Reshaping a minibinder for a bacterial Ig-like protein

The surface this binder covers is mostly a sheet of beta strands, where exposed hydrophobic side chains lie among polar and charged ones. It belongs to a bacterial Ig-like domain-containing protein from Veronia. The binder, a helical miniprotein of 92 residues, starts out lying across these strands and also reaches the target's N-terminal segment.

Target sequence, which may be one domain of the protein: MKKFVTTAAMILASTFAFSASALDMKVIPNSGSAWVEVHNNGVPVAGATVTVDGNSYTTPESGLLFVRISDDEDDRYVFTAEDMAGNKVSKTRLVYKD

Starting binder: NEEEEEEEATEEGIKRRLEELMKEDRALPAGLVEQFLKLPDDGKSEFIEGIAEFIKDSKKNIKRADDPEELLKDVEIFERILEIIKDMKALQ

Folding the sequences together gives this model.
Amino acid sequence: MKKFVTTAAMILASTFAFSASALDMKVIPNSGSAWVEVHNNGVPVAGATVTVDGNSYTTPESGLLFVRISDDEDDRYVFTAEDMAGNKVSKTRLVYKD
Amino acid sequence: NEEEEEEEATEEGIKRRLEELMKEDRALPAGLVEQFLKLPDDGKSEFIEGIAEFIKDSKKNIKRADDPEELLKDVEIFERILEIIKDMKALQ
């Protein structure tokens, strides 16, 4: 247990500092939900604001969020991420009911 | 076979497998393992079941995805993470 926590922390702490503005977001839809990754040149972005379906979420250190979305019907949702520098990226994804 | 599976399930084998995954996709494997490790034991079991359900659901709906090839690639990463976190839990 303790070694796995240390190993994972060391891997996560290898985050690089980047000056380039290449904010990107990956949205992986599930039934009524989605996993959202926010990164900049492959580096996770903590503290980014993700908005979808009228709700806002803040990315943790991993840059990975799990968000729940209303699933009354299959629909396309616009996901928007904004980092602390004001950079924005948007993607539209189908989120199916079931 | 059994010897290979035993080496893969050791702490060192798990570390190597996770490091390999992070070279392919840095954010997704790291984020999933971080969330898993923060959970109490019963929460870990539920997380494993949730990842398994996600994989099953994604495969069922692959033809409806906006980018089926990308989704399949992501599903493969989830499958490899699922085996890693199962092995982590088994070593506790």

All structures and outcomes here are computed predictions, and none has been tested in the lab. Each variant is made from the best design so far and compared with it.

1. The first variant combines D66E and E70W. The binder's Asp66, in a loop, forms a salt bridge with target Arg76, rests against Arg93 and hydrogen-bonds to the Leu94 backbone. Glu70, in helix 5, only grazes target Lys26 and Arg93. The pair is predicted to bind far more weakly and is dropped. No reliable bound arrangement emerges, so the two effects cannot be separated.

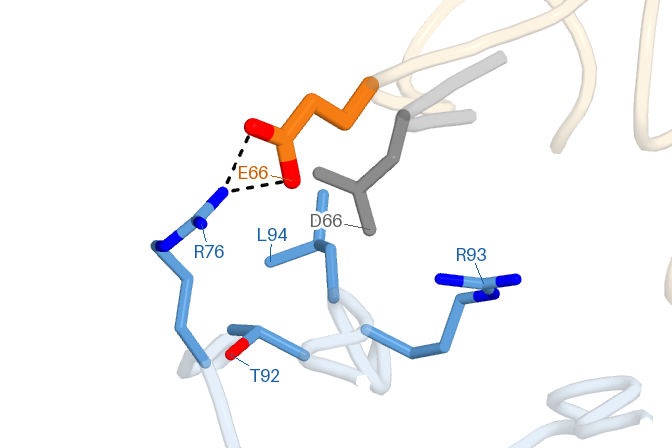
D66E beside target Arg76, Arg93 and Leu94, with the old side chain in gray, the new one in orange and target residues in blue. Here and below, any dashes link polar atoms that lie close in one sampled model; the text follows the consensus of the predictions, so the two can differ.

2. Next come E11H and F78P. Glu11, in helix 2, pairs with target Lys3 and touches Phe4, while Phe78, in helix 5, lies against target Ile28 and Trp35. The modelled interaction gets much weaker, with no dependable placement of the binder. Proline could both distort the helix and remove an aromatic contact, although the lost charge may matter too.

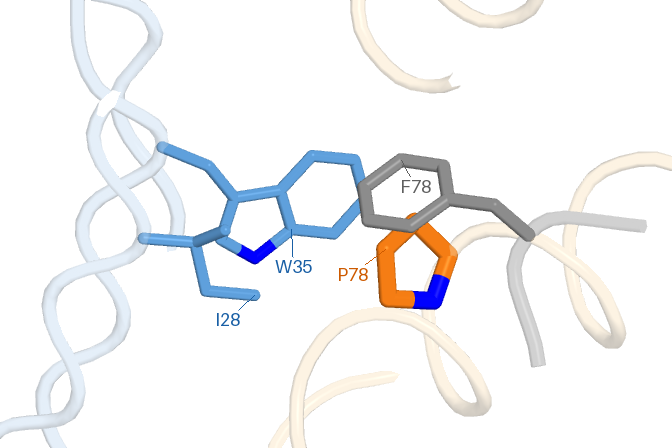
F78P next to target Ile28 and Trp35.

3. This variant carries A30V, N61Y, D74E and L91M. The binder's Ala30 touches target Leu12, Asn61 meets target Tyr96, and Leu91 skims target Phe4. Binder Asp74 pairs with target Lys26 and contacts Ile28. Predicted binding is far weaker, so the starting design stays. The complex is too uncertain to show which replacement is responsible.

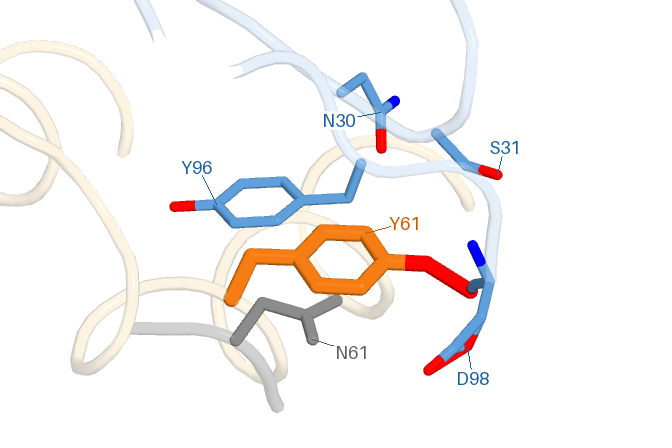
N61Y among target Asn30, Ser31 and Tyr96.

4. S58M is tried with D66E. Ser58, in helix 4, has no stable partner, and Asp66 holds target Arg76, Arg93 and Leu94. The modelled interaction gets much stronger, and both replacements are kept. Met58 makes a backbone hydrogen bond to target Asn30, while Glu66 preserves the links to Arg76 and Leu94. Binder Asn61 now also bonds to Asn30, and binder Phe54 reaches target Phe66. Helix 4 seems to sit better on the sheet, though neither replacement can take sole credit.

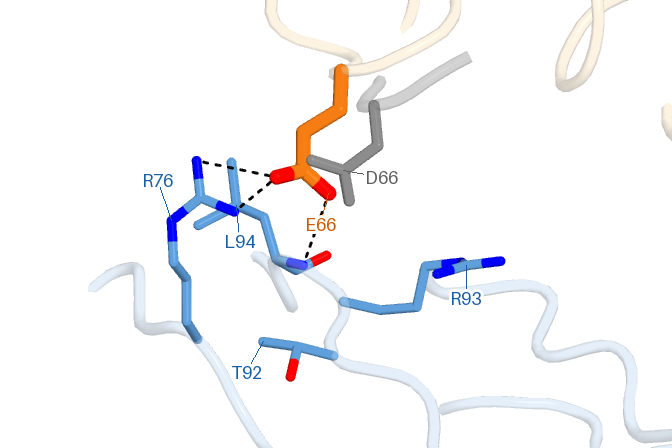
D66E with target Arg76, Thr92, Arg93 and Leu94.

5. E66V alone replaces the glutamate that engages target Arg76 and Leu94. The variant is predicted to bind far more weakly, and Glu66 stays. Valine loses both the salt bridge and the hydrogen bond, and merely brushes target Tyr96. Since aspartate and glutamate can each make those bonds, this loop position probably needs an acidic side chain.

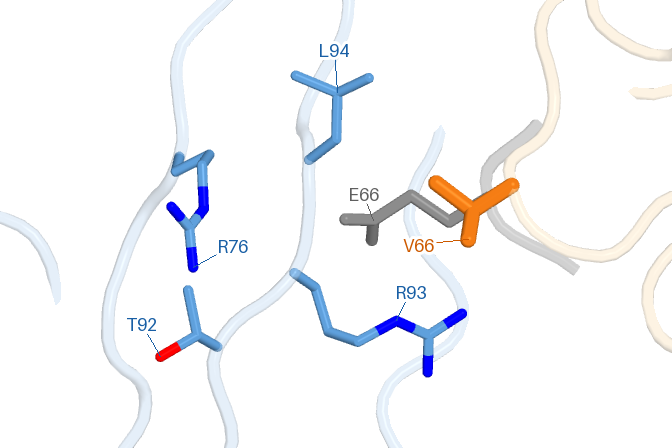
E66V near target Arg76, Arg93 and Leu94.

6. N61F and F78Y come together. Asn61, in helix 4, hydrogen-bonds to target Asn30 and Ser31 and leans on Tyr96, while Phe78 covers target Ile28 and Trp35. The modelled interaction weakens sharply, leaving no trustworthy complex. A phenylalanine side chain cannot make asparagine's hydrogen bonds, and tyrosine brings a hydroxyl to a hydrophobic patch. Either could be costly.

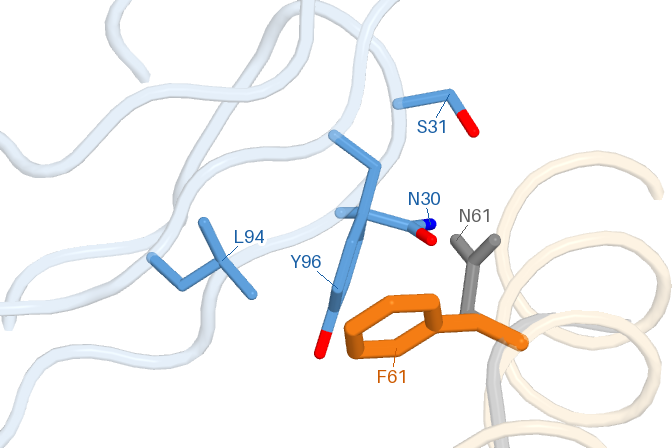
N61F laid onto the earlier design's pose, near target Asn30, Ser31 and Tyr96.

7. K15R changes a helix 2 lysine that lightly touches target Thr7, and E70I changes a glutamate now paired with target Lys26. This variant is predicted to bind more weakly and is set aside. Arg15 settles against Thr7, but Ile70 finds no partner. Losing the Glu70 salt bridge is a plausible cause, even though binder Asp25 picks up Lys26.

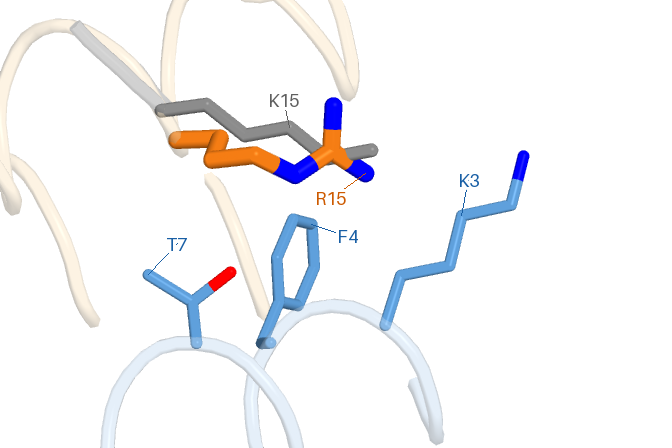
K15R beside target Lys3, Phe4 and Thr7.

8. The next pair is L37F and D57N. Leu37, in helix 3, rests on target Val5, and Asp57, in helix 4, just reaches target Asn30 and Ser31. A much weaker modelled interaction rules the pair out. Phe37 has no lasting contact with the target, and Asn57 remains marginal. The larger ring may fit poorly beside Val5, but that hardly explains so large a drop.

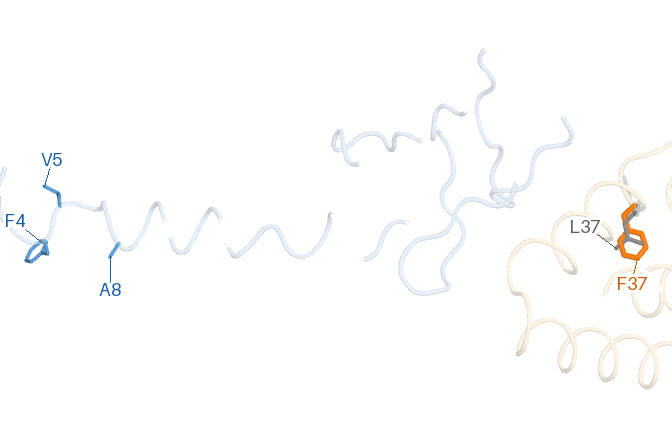
L37F near target Phe4, Val5 and Ala8.

9. M22Q, D25E, I51K and D57P arrive at once. Met22 contacts target Leu12. The others make only glancing contact: Asp25 with target Asn41 and Gly42, Ile51 with target Trp35, and Asp57 with target Asn30 and Ser31. The result is predicted to bind far more weakly. The binder shifts and Gln22 loses Leu12, although Glu25 pairs with target Lys26. A proline and a new charge in helix 4 may contribute to the shift.

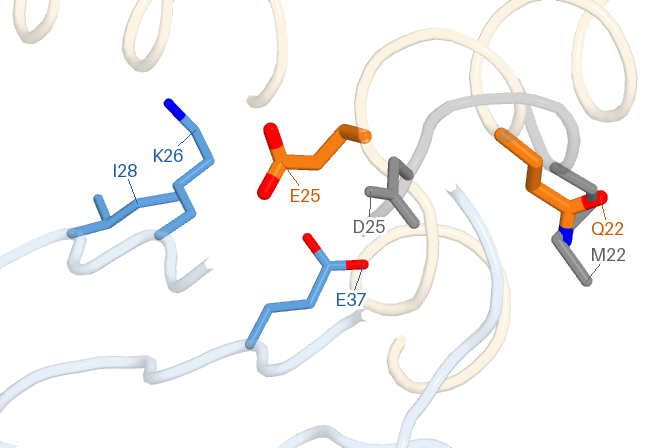
D25E and M22Q with target Lys26, Ile28 and Glu37, the old binder laid onto the new pose.

10. A27I alters a helix 3 alanine that makes a backbone hydrogen bond to target Glu37. The variant is predicted to bind more tightly and becomes the best design so far. Ile27 nestles against target Glu37, His39, Gly42 and Pro44, probably covering surface that alanine is too small to reach. Binder Asp25 also pairs with target Lys26, and binder Gln35 bonds to target Ser62, while binder Arg26 gives up its salt bridge to Glu37.

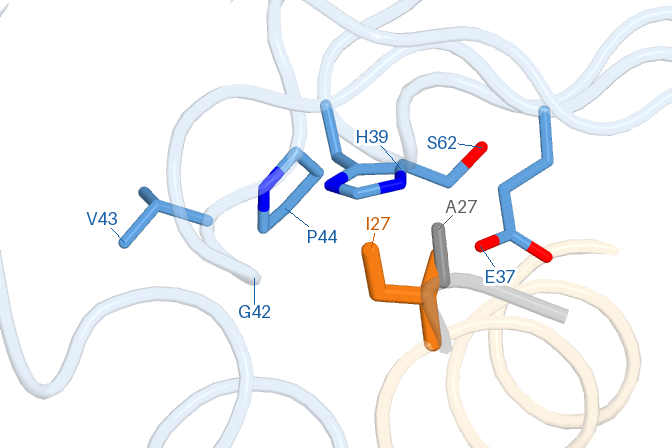
A27I among target Glu37, His39, Gly42 and Pro44.

11. I62V shortens a helix 4 residue with no regular target contact. Predicted binding is essentially unchanged, and Ile62 is retained. Valine stays clear of the target too, which probably explains the indifference. The bond from binder Gln35 to target Ser62 disappears at no evident cost.

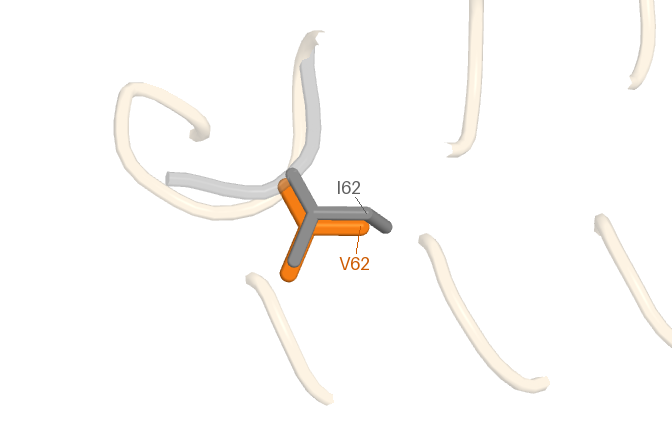
I62V, with no target residue close enough to be drawn.

12. I27A is combined with N61R. Ile27 covers the patch around target His39 and Pro44, and Asn61 engages target Asn30, Ser31 and Tyr96. The modelled interaction gets far weaker, and the binder's position becomes uncertain. Restoring alanine makes this variant 4 plus N61R, which points to arginine as the cause of that uncertainty. It is probably too long for asparagine's hydrogen-bonding site.

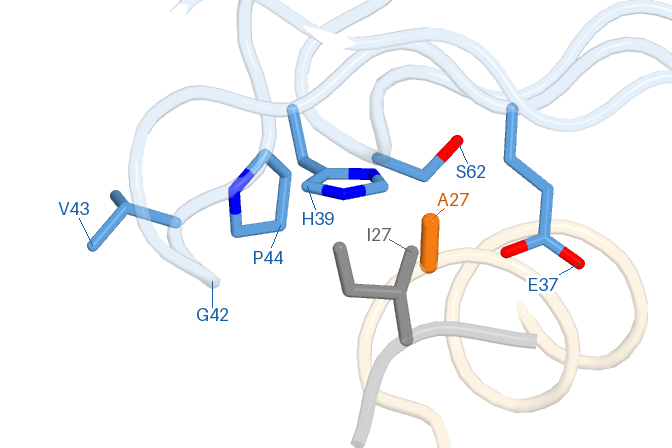
I27A beside target Glu37, His39, Gly42 and Pro44.

13. F54Y and M58L both fall in helix 4. Phe54 lies against target Asn30, Trp35 and Phe66, and both it and Met58 make backbone hydrogen bonds to Asn30. This pair is predicted to bind much more weakly, with no credible docking arrangement. The added hydroxyl or leucine's branching might disturb a close fit, but there are no reliable contacts to decide between them.

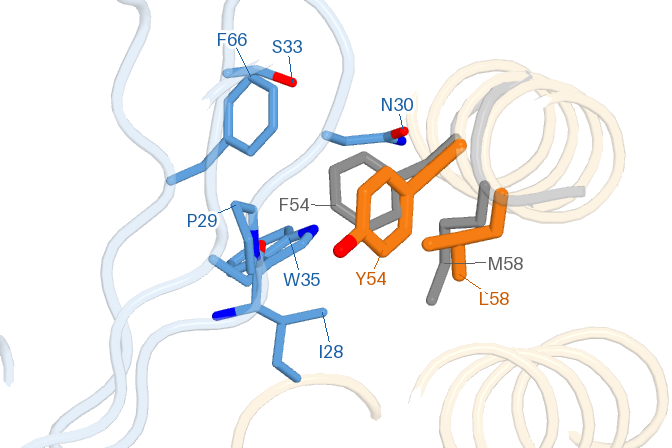
F54Y and M58L laid onto the earlier design's pose, near target Ile28, Asn30, Trp35 and Phe66.

14. Helix 3 receives E34M and L37Q. Glu34 sits near the similarly charged target Glu61, and Leu37 touches target Phe4 and Val5. The modelled interaction gets stronger, and both replacements carry forward. Met34 lies against Glu61, which also gains a salt bridge from binder Lys38. Gln37 keeps Val5 and hydrogen-bonds to the backbone of target Met1. Relief of charge repulsion and the new polar contacts may each help.

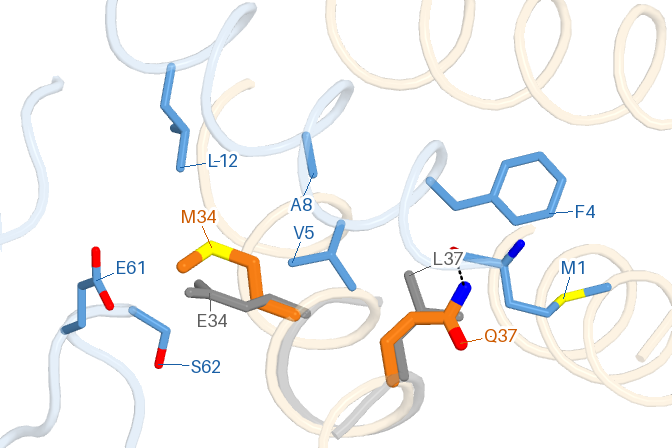
E34M and L37Q with target Met1, Phe4, Val5 and Glu61.

15. Q35N shortens a helix 3 glutamine that touches target Trp35 and hydrogen-bonds to Ser62 and the Leu64 backbone. The modelled interaction holds about level, so Gln35 stays. Asparagine keeps both hydrogen bonds but leaves Trp35. New contacts from binder Phe47 to Trp35 and from binder Leu28 to target Ile28 may compensate.

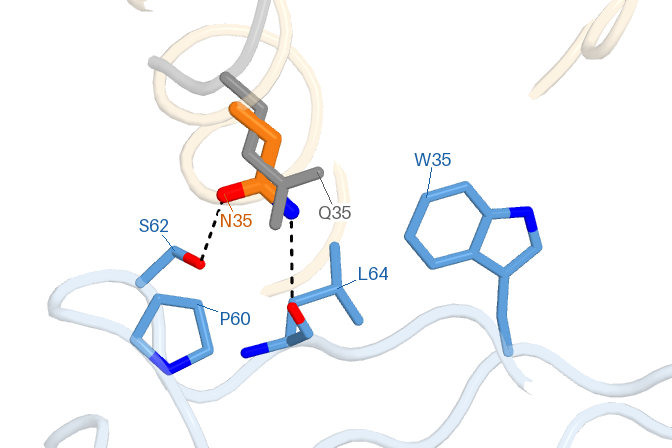
Q35N near target Trp35, Ser62 and Leu64.

16. P29A, D57N, R64K and L71H are made together. Binder Pro29 and Leu71 have no consistent target contact, and Asp57 touches target Ser31. Arg64, in helix 4, pairs with target Asp74 and rests on Tyr96. The variant is predicted to bind more tightly, and all four are adopted. Asn57 and Lys64 keep their predecessors' contacts, His71 grazes Tyr96, and Ala29 stays off the target. Binder Leu28 and Met58 now reach target Ile28, and Glu66 adds a salt bridge to target Arg93. The benefit looks indirect and cannot be assigned to one replacement.

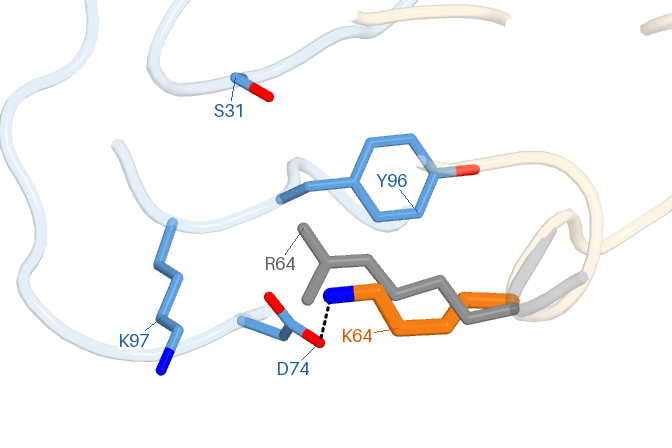
R64K beside target Asp74, Tyr96 and Lys97.

17. K64F accompanies F78W. Lys64 engages target Asp74 and Tyr96, and Phe78 covers target Ile28 and Trp35. Predicted binding becomes far weaker, and neither is kept. The new rings retain the packing partners, but the salt bridge to Asp74 is gone, as are the links from binder Glu66 to target Arg93 and binder Phe54 to target Phe66. The missing charge, tryptophan's bulk or both may be responsible.

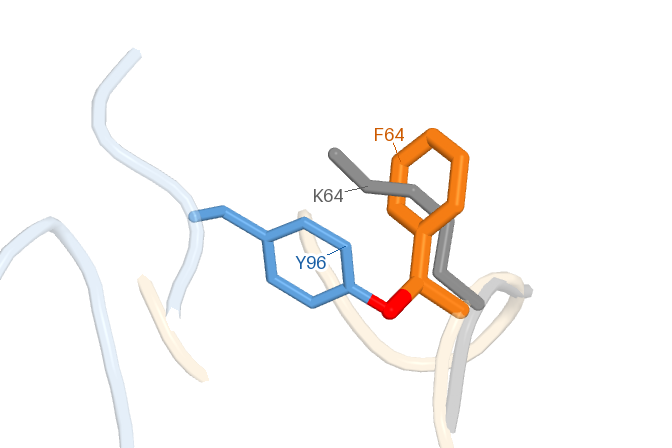
K64F beside target Tyr96, the old binder laid onto the new pose.

18. G31V and K38Y change helix 3, where Gly31 skims target Ser62 and Leu64, and Lys38 no longer has a stable partner. The modelled interaction gets weaker, and the pair is discarded. Val31 presses against Ser62 and Leu64, while Tyr38 finds no lasting contact. Binder Met34 loses target Glu61 and Ser62, and binder Leu28 loses target Ile28, so valine may be propping the helix away from the surface.

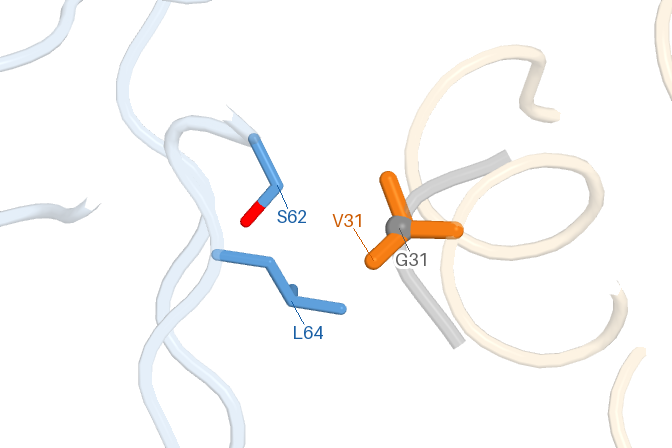
G31V next to target Ser62 and Leu64.

The best design overall is variant 16, which is predicted to bind far more tightly than the starting binder. It carries A27I, P29A, E34M, L37Q, D57N, S58M, R64K, D66E and L71H.

Final binder: NEEEEEEEATEEGIKRRLEELMKEDRILAAGLVMQFQKLPDDGKSEFIEGIAEFIKNMKKNIKKAEDPEEHLKDVEIFERILEIIKDMKALQ

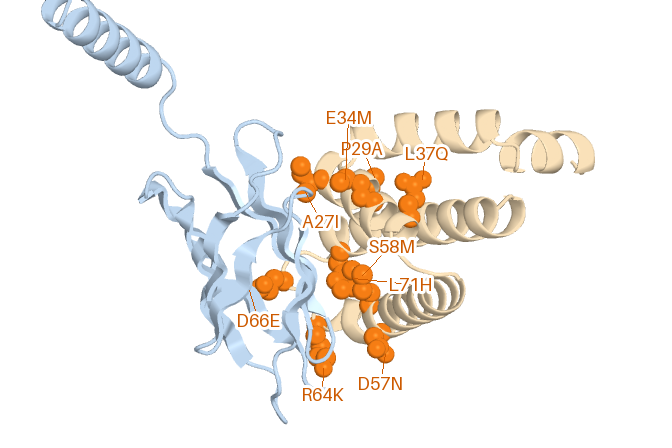
The whole final complex, with the target in pale blue, the binder in pale orange and side chains that differ from the start as orange spheres.

For this target, the predictions favor a hydrophobic center, with binder Leu28, Leu32, Phe54, Met58 and Phe78 covering target Ile28, Trp35, Leu64 and Phe66. Beside it, they prefer isoleucine to alanine at binder position 27, against target His39 and Pro44. An uncharged Met34 opposite target Glu61 is favored in combination with Gln37.

Around that center, the predictions favor matched polar groups. A compact amide at binder position 61 hydrogen-bonds to target Asn30 and Ser31. An acid at position 66 faces target Arg76 and Arg93, a positive charge at 64 meets target Asp74, and acids at binder positions 25 and 74 pair with target Lys26.

The clearest things to avoid are losing the acid at binder position 66 and putting arginine at 61. Other warnings come from combined replacements and are less certain: proline within helices 4 and 5, larger rings at 54 or 78, aromatic side chains at 37, 61 or 64, and added bulk at 31.